# Substitutions in a minibinder against a streptococcal protein

The starting design is a 93-residue helical minibinder that lays its third helix across the target, with help from its second. The target is a large polyvalent protein-associated domain-containing protein from Streptococcus, possibly just one domain of it.

Starting design: GAEEVQKKIDELKEELKKIKEMLEKVKAEGGKDEEGKEEIKERLGKVLEAVNEIMKEVEKMSPEDKKKFNSQLDDVLSLHAKLYRKLTLLDDN

Target: MNTFKKDIIQHYPKNDSFLYRLLSRMQYDCNYYLGNGERCEKYLWGETVELHLAYMELLWDNFSSTEKPEWLTKEELEDYKRKMILK

The two are predicted to dock like this:
């Protein structure tokens, strides 16, 4: 766990619509990467697969069980990691 | 109205472009310009404050205008978060 992840969470208040919007955009970027984006990392918010998924998981884990977005499950997050990290 | 919100969003996009250029300069100089990093942090904070104010205005708008401006606000927030990440990575060496 690196120190830069705490800065982004604390800069945007927990349960602010911003963190949900960012996570939604990061999921869209994953879908694009795996589809029409043809695995091009530069279009990911994180600019690399490793960084993108690390922040995505950080944001997802930051929500309590009752606050997790209904549109992104832990299973889907693990599926993104499986599909995007290793070809 | 809608014209005023559009103008504010355009101004925030220009501010984020300037912040990006400032970040690139600080990074090119080895990431040791502490005054430059503090200025970037302050300007990013002001952009976020402005976004929150605009979001409140947009919530009062028609469904059509909300859709239009929320899409643009999502782009602004995504770039803001990216620039903030890059700023923190300069400190993380």
């Amino acid at each position: 766990m690196n120190t830069f992840k705490k800065d982004i969470i604390q800069h945007y208040p927990k349960n602010d619509s911003f963190l949900y919007r960012l996570l939604s955009r990061m999921q869209y970027d994953c879908n694009y990467y795996l589809g029409n984006g043809e695995r091009c990392e530069k279009y990911l918010w994180g600019e690399t697969v490793e960084l993108h998924l690390a922040y995505m998981e950080l944001l997802w884990d930051n929500f309590s069980s009752t606050e997790k977005p209904e549109w992104l499950t832990k299973e889907e997050l693990e599926d993104y990691k499986r599909k995007m990290i290793l070809k | 109205g809608a014209e005023e919100v559009q103008k504010k969003i355009d101004e925030l996009k220009e501010e984020l472009k300037k912040i990006k250029e400032m970040l690139e300069k600080v990074k090119a100089e080895g990431g040791k310009d502490e005054e430059g990093k503090e200025e970037i942090k302050e300007r990013l904070g002001k952009v976020l404050e402005a976004v929150n104010e605009i979001m409140k205005e947009v919530e009062k708008m028609s469904p059509e205008d909300k859709k239009k401006f929320n899409s643009q606000l999502d782009d602004v927030l995504s770039l803001h978060a990216k620039l903030y990440r890059k700023l923190t990575l300069l400190d993380d060496n």

The binder covers a largely hydrophobic patch that includes target Phe4, Ile8, Tyr12, Phe18, Leu22 and Trp45. Salt bridges to target Arg21, Arg25 and Glu47 flank it.

All structures and binding outcomes here are computed, not measured. Each variant is made from, and compared with, the best design so far, called the parent.

## Lys41Tyr

Q: Binder Lys41, in helix 2, has no lasting target contact. How does Lys41Tyr compare with the parent?

A: It is predicted to underperform badly, with no reliable binding mode. The contacts do not explain why.

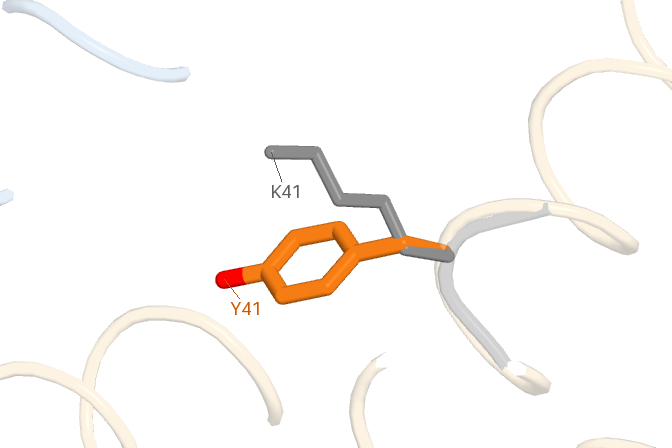
Lys41Tyr overlaid on the parent's pose, with the old side chain gray and the new one orange; target residues, blue in these close-ups, are too distant to appear. Each close-up shows one of several predicted models, with close polar atoms joined by dashes; only those that persist from model to model count as bonds in the text.

## Leu73Val, Leu77Pro and Arg85Lys

Q: In binder helix 3, Leu73 grazes target Arg21 and Leu77 rests on target Phe18. Binder Arg85 hydrogen-bonds to the target's Trp45 backbone, pairs with its Glu47 and lies against its Gly46, Leu51 and Tyr55. Do these substitutions make the binder stickier?

A: No, it is predicted to be far less sticky, and its placement becomes uncertain. Proline may disrupt the helix, and lysine offers fewer hydrogen bonds than arginine, but neither is tested alone.

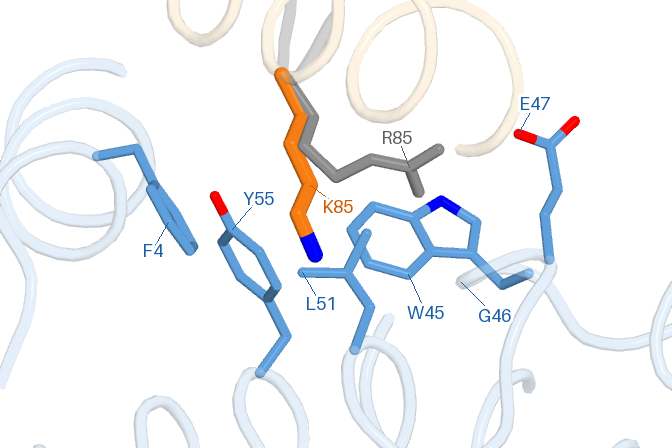
Arg85Lys overlaid on the parent's pose, near target Trp45, Glu47 and Tyr55.

## Leu73Arg

Q: Binder Leu73 only brushes target Arg21. Is Leu73Arg alone expected to enhance or reduce affinity?

A: It is expected to reduce it greatly, and no dependable complex emerges. Leucine may supply hydrophobic support that a charged side chain cannot, and repulsion from target Arg21 could add to the cost.

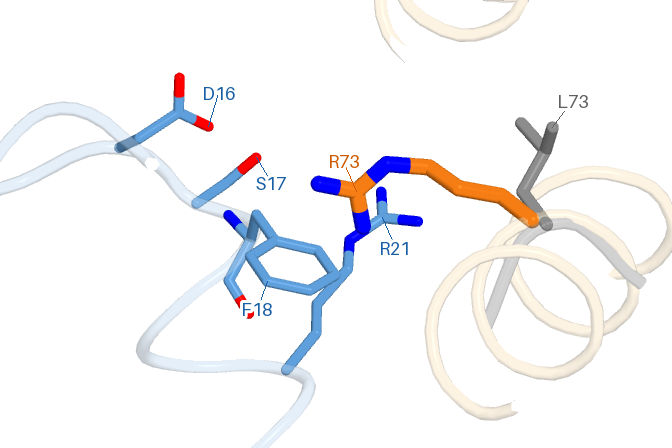
Leu73Arg overlaid on the parent's pose, near target Phe18 and Arg21.

## Leu48Phe, Asp75Asn and Lys82His

Q: Binder Leu48, in helix 2, touches target His11 and Tyr12. In helix 3, Asp75 pairs with target Arg25, and Lys82 leans on target Trp45. If we make these substitutions, do we lose affinity?

A: Yes, predicted affinity falls sharply, with no settled pose. Losing the salt bridge or crowding position 48 could each be responsible.

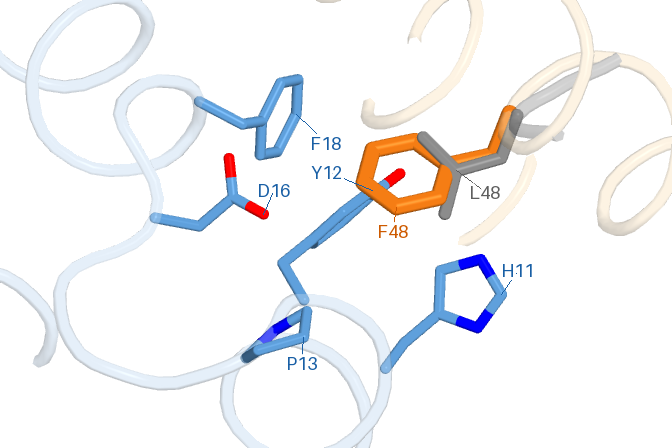
Leu48Phe overlaid on the parent's pose, near target His11, Tyr12 and Phe18.

## Met55Thr and Ser78Trp

Q: Binder Met55, in helix 2, skims target Ser17 and Arg21. Binder Ser78 meets target Arg25 and makes a backbone hydrogen bond to target Trp45. Keep, cut or indifferent?

A: Cut; predicted binding worsens. Thr55 loses touch with the target, while Trp78 reaches target Leu22, Arg25 and Trp45 without the hydrogen bond. Binder Ala81 loses target Leu22 and Trp45, so the large ring may prop the surfaces apart, though Thr55 could share the blame.

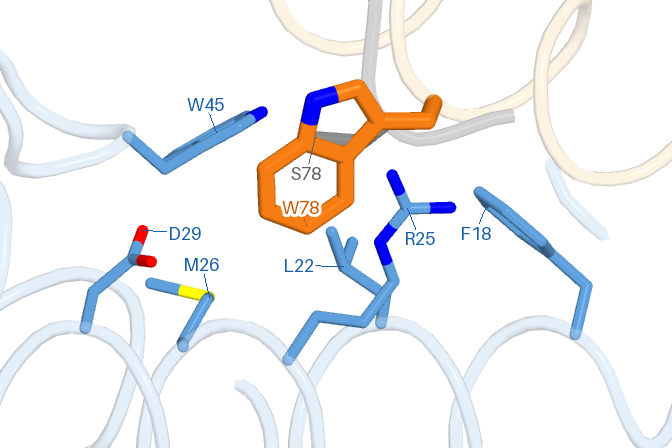
Ser78Trp beside target Leu22, Arg25 and Trp45.

## His80Asn, Tyr84Ile and Arg85Val

Q: Binder His80 touches target His11 and hydrogen-bonds to target Tyr12. Binder Tyr84 covers target Asp7, Ile8 and His11, and Arg85 grips the target's Trp45–Glu47 loop. Does this variant bind more tightly or more loosely?

A: Far more loosely, by prediction, and the binder shifts. Asn80 hardly reaches target Tyr12, Ile84 meets target Phe4 and Ile8, and Val85 meets target Tyr55 and Leu58. The salt bridges to target Glu47 from position 85 and to target Arg25 disappear. Losing arginine's polar grip is a plausible, unproven cause.

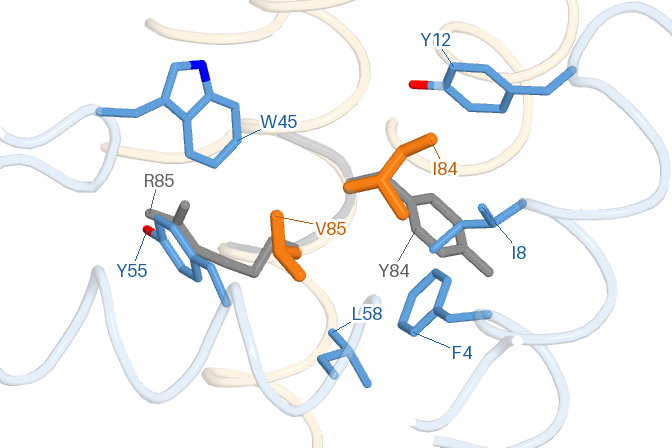
Arg85Val and Tyr84Ile, with the old binder overlaid on the new pose, near target Phe4, Ile8, Tyr55 and Leu58.

## His80Met and Ala81Trp

Q: Binder His80 hydrogen-bonds to target Tyr12, and Ala81 faces target Tyr12, Phe18, Leu22 and Trp45. How does this variant compare with the parent?

A: It is predicted to do far worse, without a credible docked structure. Methionine gives up the hydrogen bond and tryptophan's fused rings may fit poorly, but their effects cannot be separated.

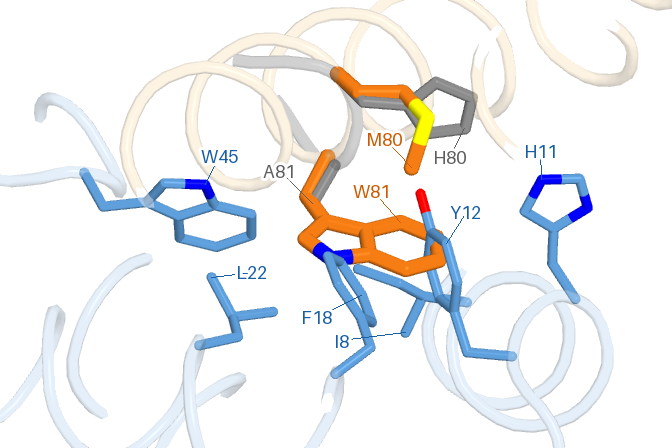
Ala81Trp and His80Met overlaid on the parent's pose, near target Tyr12, Phe18, Leu22 and Trp45.

## Arg85Asn and Thr88Val

Q: Binder Arg85 holds the target's Trp45–Glu47 loop, and Thr88 touches target Asp7. Do these substitutions make the binder stickier?

A: No, it is modelled as much less sticky and cannot be placed reliably. Short, neutral asparagine cannot form the salt bridge, which may matter, although Val88 could also contribute.

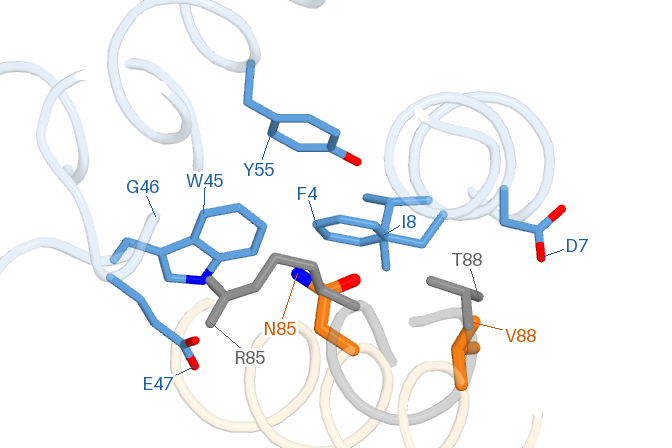
Arg85Asn and Thr88Val near target Asp7, Trp45 and Glu47.

## Leu77Ile and His80Asn

Q: Binder Leu77 rests on target Phe18, and His80 contacts target His11 and Tyr12. Is this pair expected to enhance or reduce affinity?

A: It is expected to enhance it, and becomes the parent. Ile77 keeps target Phe18 and adds target Arg21, while Asn80 just grazes target Tyr12. Isoleucine may fit more snugly, or the smaller asparagine may ease crowding. Asn80 is thus unlikely to explain the earlier three-substitution setback by itself.

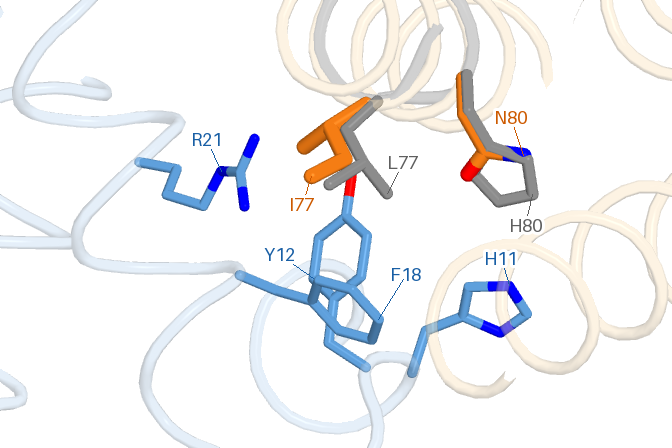
Leu77Ile and His80Asn near target Tyr12, Phe18 and Arg21.

## Ser78Val, Tyr84Leu and Leu89Glu

Q: Binder Ser78 meets target Arg25 and Trp45, Tyr84 covers target Asp7, Ile8 and His11, and Leu89 touches target Phe4. If we make these substitutions, do we lose affinity?

A: No, we gain predicted affinity, and all three carry forward. Val78 keeps the backbone hydrogen bond and nestles against target Trp45. Leu84 trades target His11 for Phe4, and Glu89 skims target Leu51 and Tyr55. Binder Lys41 now pairs with target Asp7, although Ile77 loses target Arg21 and Ala81 loses target Tyr12. Compact hydrophobic side chains may seat the helix better, but no single substitution can be credited.

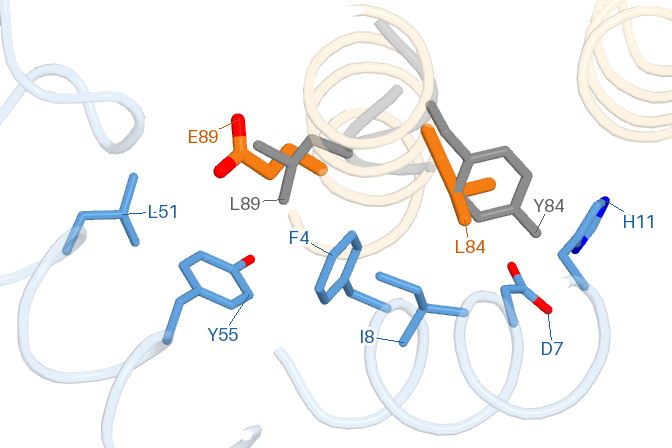
Tyr84Leu and Leu89Glu near target Phe4, Ile8, Leu51 and Tyr55.

## Ala2Pro

Q: Binder Ala2, at the start of helix 1, makes no sustained target contact. Keep, cut or indifferent?

A: Indifferent; predicted binding is about flat, so the parent stays. Pro2 is also off the interface, and helices generally tolerate proline at their beginning.

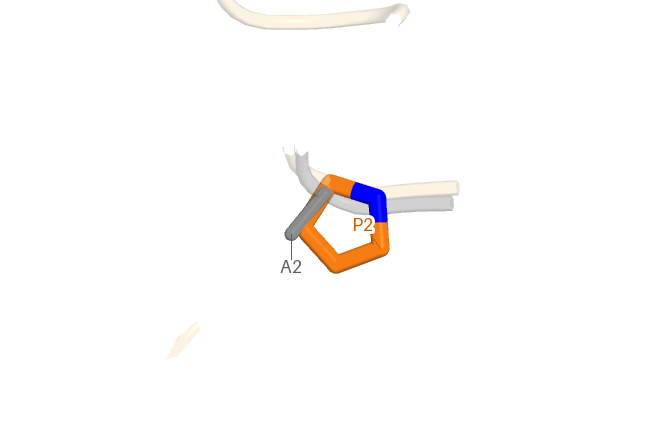
Ala2Pro, with no target residue near enough to draw.

## Lys82Ser

Q: Binder Lys82 leans on target Trp45. Does Lys82Ser bind more tightly or more loosely?

A: Neither; it is predicted to bind about as well, and is not adopted. Serine still touches target Trp45, suggesting that lysine's length and charge add little.

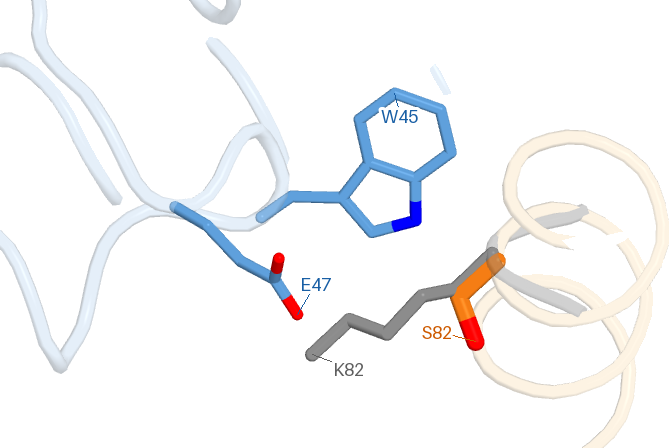
Lys82Ser near target Trp45 and Glu47.

## Leu73Asp and Asp74Glu

Q: Binder Leu73 grazes target Arg21, while Asp74 forms a salt bridge with it. How does this variant compare with the parent?

A: It is predicted to fall far short, with no trustworthy pose. Extra negative charge near an arginine is no guarantee of a gain. Leucine's hydrophobic support may again be missed, or the longer Glu74 may misalign the salt bridge.

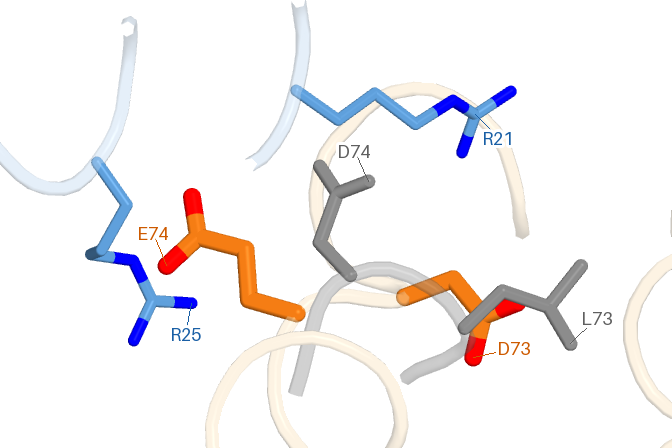
Asp74Glu and Leu73Asp overlaid on the parent's pose, near target Arg21 and Arg25.

## Leu48Tyr and Ala81Gln

Q: Binder Leu48 lies against target His11, Tyr12 and Phe18, and Ala81 now touches only target Leu22. Do these substitutions make the binder stickier?

A: No, it is computed to be far less sticky, and its position is unresolved. A ring at 48 may crowd the target, or glutamine's polar amide may suit the hydrophobic patch poorly.

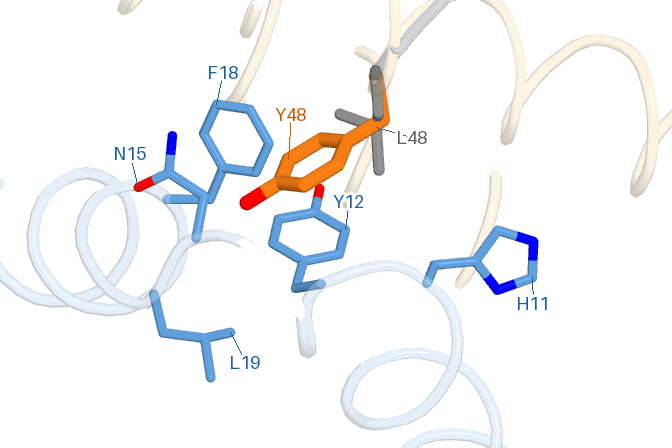
Leu48Tyr overlaid on the parent's pose, near target His11, Tyr12 and Phe18.

## Ala81Tyr

Q: Binder Ala81 touches target Leu22. Is Ala81Tyr alone expected to enhance or reduce affinity?

A: It is expected to enhance it greatly, and becomes the parent. Tyr81 contacts target Phe4, Ile8, Tyr12, Phe18, Leu19 and Leu22, apparently filling a hydrophobic pocket that alanine leaves open. In helix 2, binder Leu44 gains target Tyr12, and Leu48 and Glu49 gain target Pro13. The earlier tryptophan has a different shape and came with another substitution in a different parent, so it does not rule out rings here.

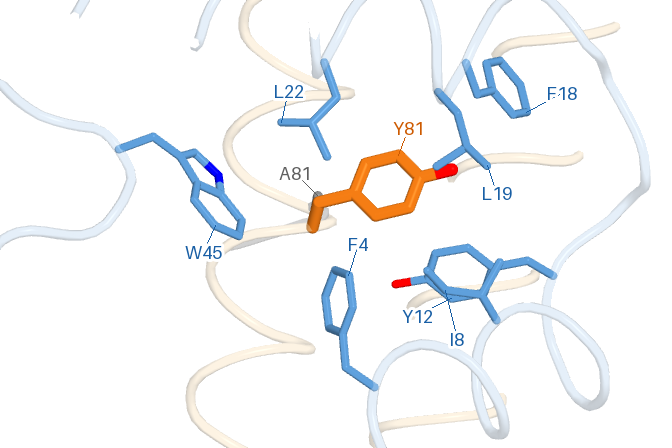
Ala81Tyr among target Phe4, Ile8, Tyr12, Phe18, Leu19 and Leu22.

## Thr88Glu

Q: Binder Thr88 sits against target Thr3 and Phe4. If we make Thr88Glu, do we lose affinity?

A: Yes, predicted affinity falls, and the parent stays. Glu88 lies close to target Asp7, where like charges probably repel. Binder Lys41 and Leu44 also lose close contacts with the target.

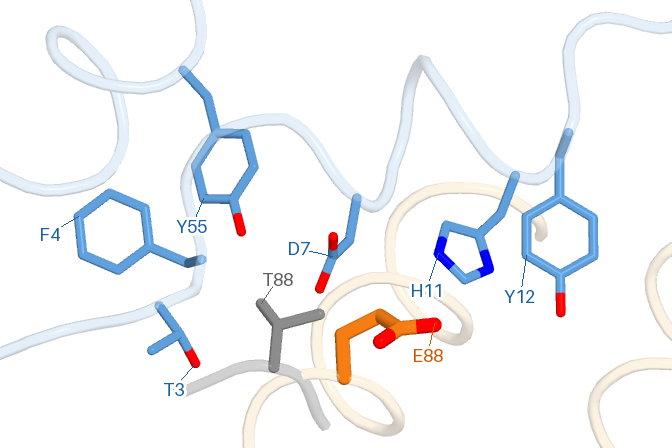
Thr88Glu near target Thr3, Phe4 and Asp7.

## What this target wants from a binder

The best design carries Leu77Ile, Ser78Val, His80Asn, Ala81Tyr, Tyr84Leu and Leu89Glu. It is predicted to bind far better than the start, through a confidently modelled interface.

Final design: GAEEVQKKIDELKEELKKIKEMLEKVKAEGGKDEEGKEEIKERLGKVLEAVNEIMKEVEKMSPEDKKKFNSQLDDVIVLNYKLLRKLTELDDN

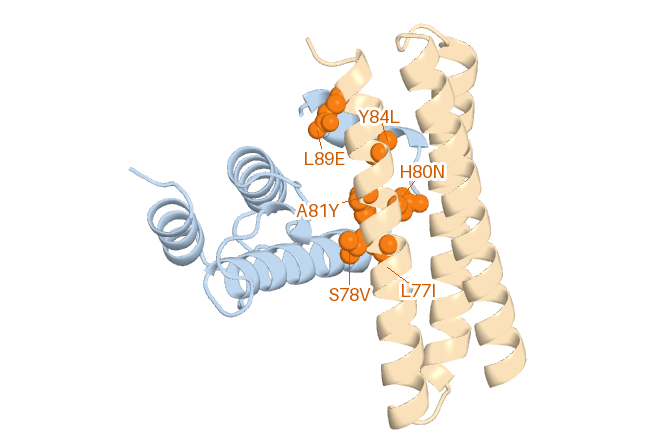
The whole final complex, target pale blue and binder pale orange, with side chains that differ from the start as orange spheres.

The predictions most clearly favor tyrosine at binder position 81, filling the target's hydrophobic pocket. Around it they favor aliphatic side chains at binder 48, 77, 78 and 84, and a small polar asparagine at 80, which ends up hydrogen-bonded to target Tyr12. These surrounding preferences rest on combined substitutions.

At the rim, they favor retaining complementary charges: binder Lys41 with target Asp7, Asp74 with target Arg21, Asp75 with target Arg25, and Arg85 and Lys86 with target Glu47. Every variant that replaces Arg85 fares far worse, though none changes it alone. Binder positions 2 and 82 tolerate proline and serine, respectively.

The predictions disfavor tyrosine at binder 41, arginine in place of Leu73, and glutamate at 88 beside target Asp7. Less certainly, they disfavor other replacements of Leu73, rings at 48 or 78, and proline within helix 3.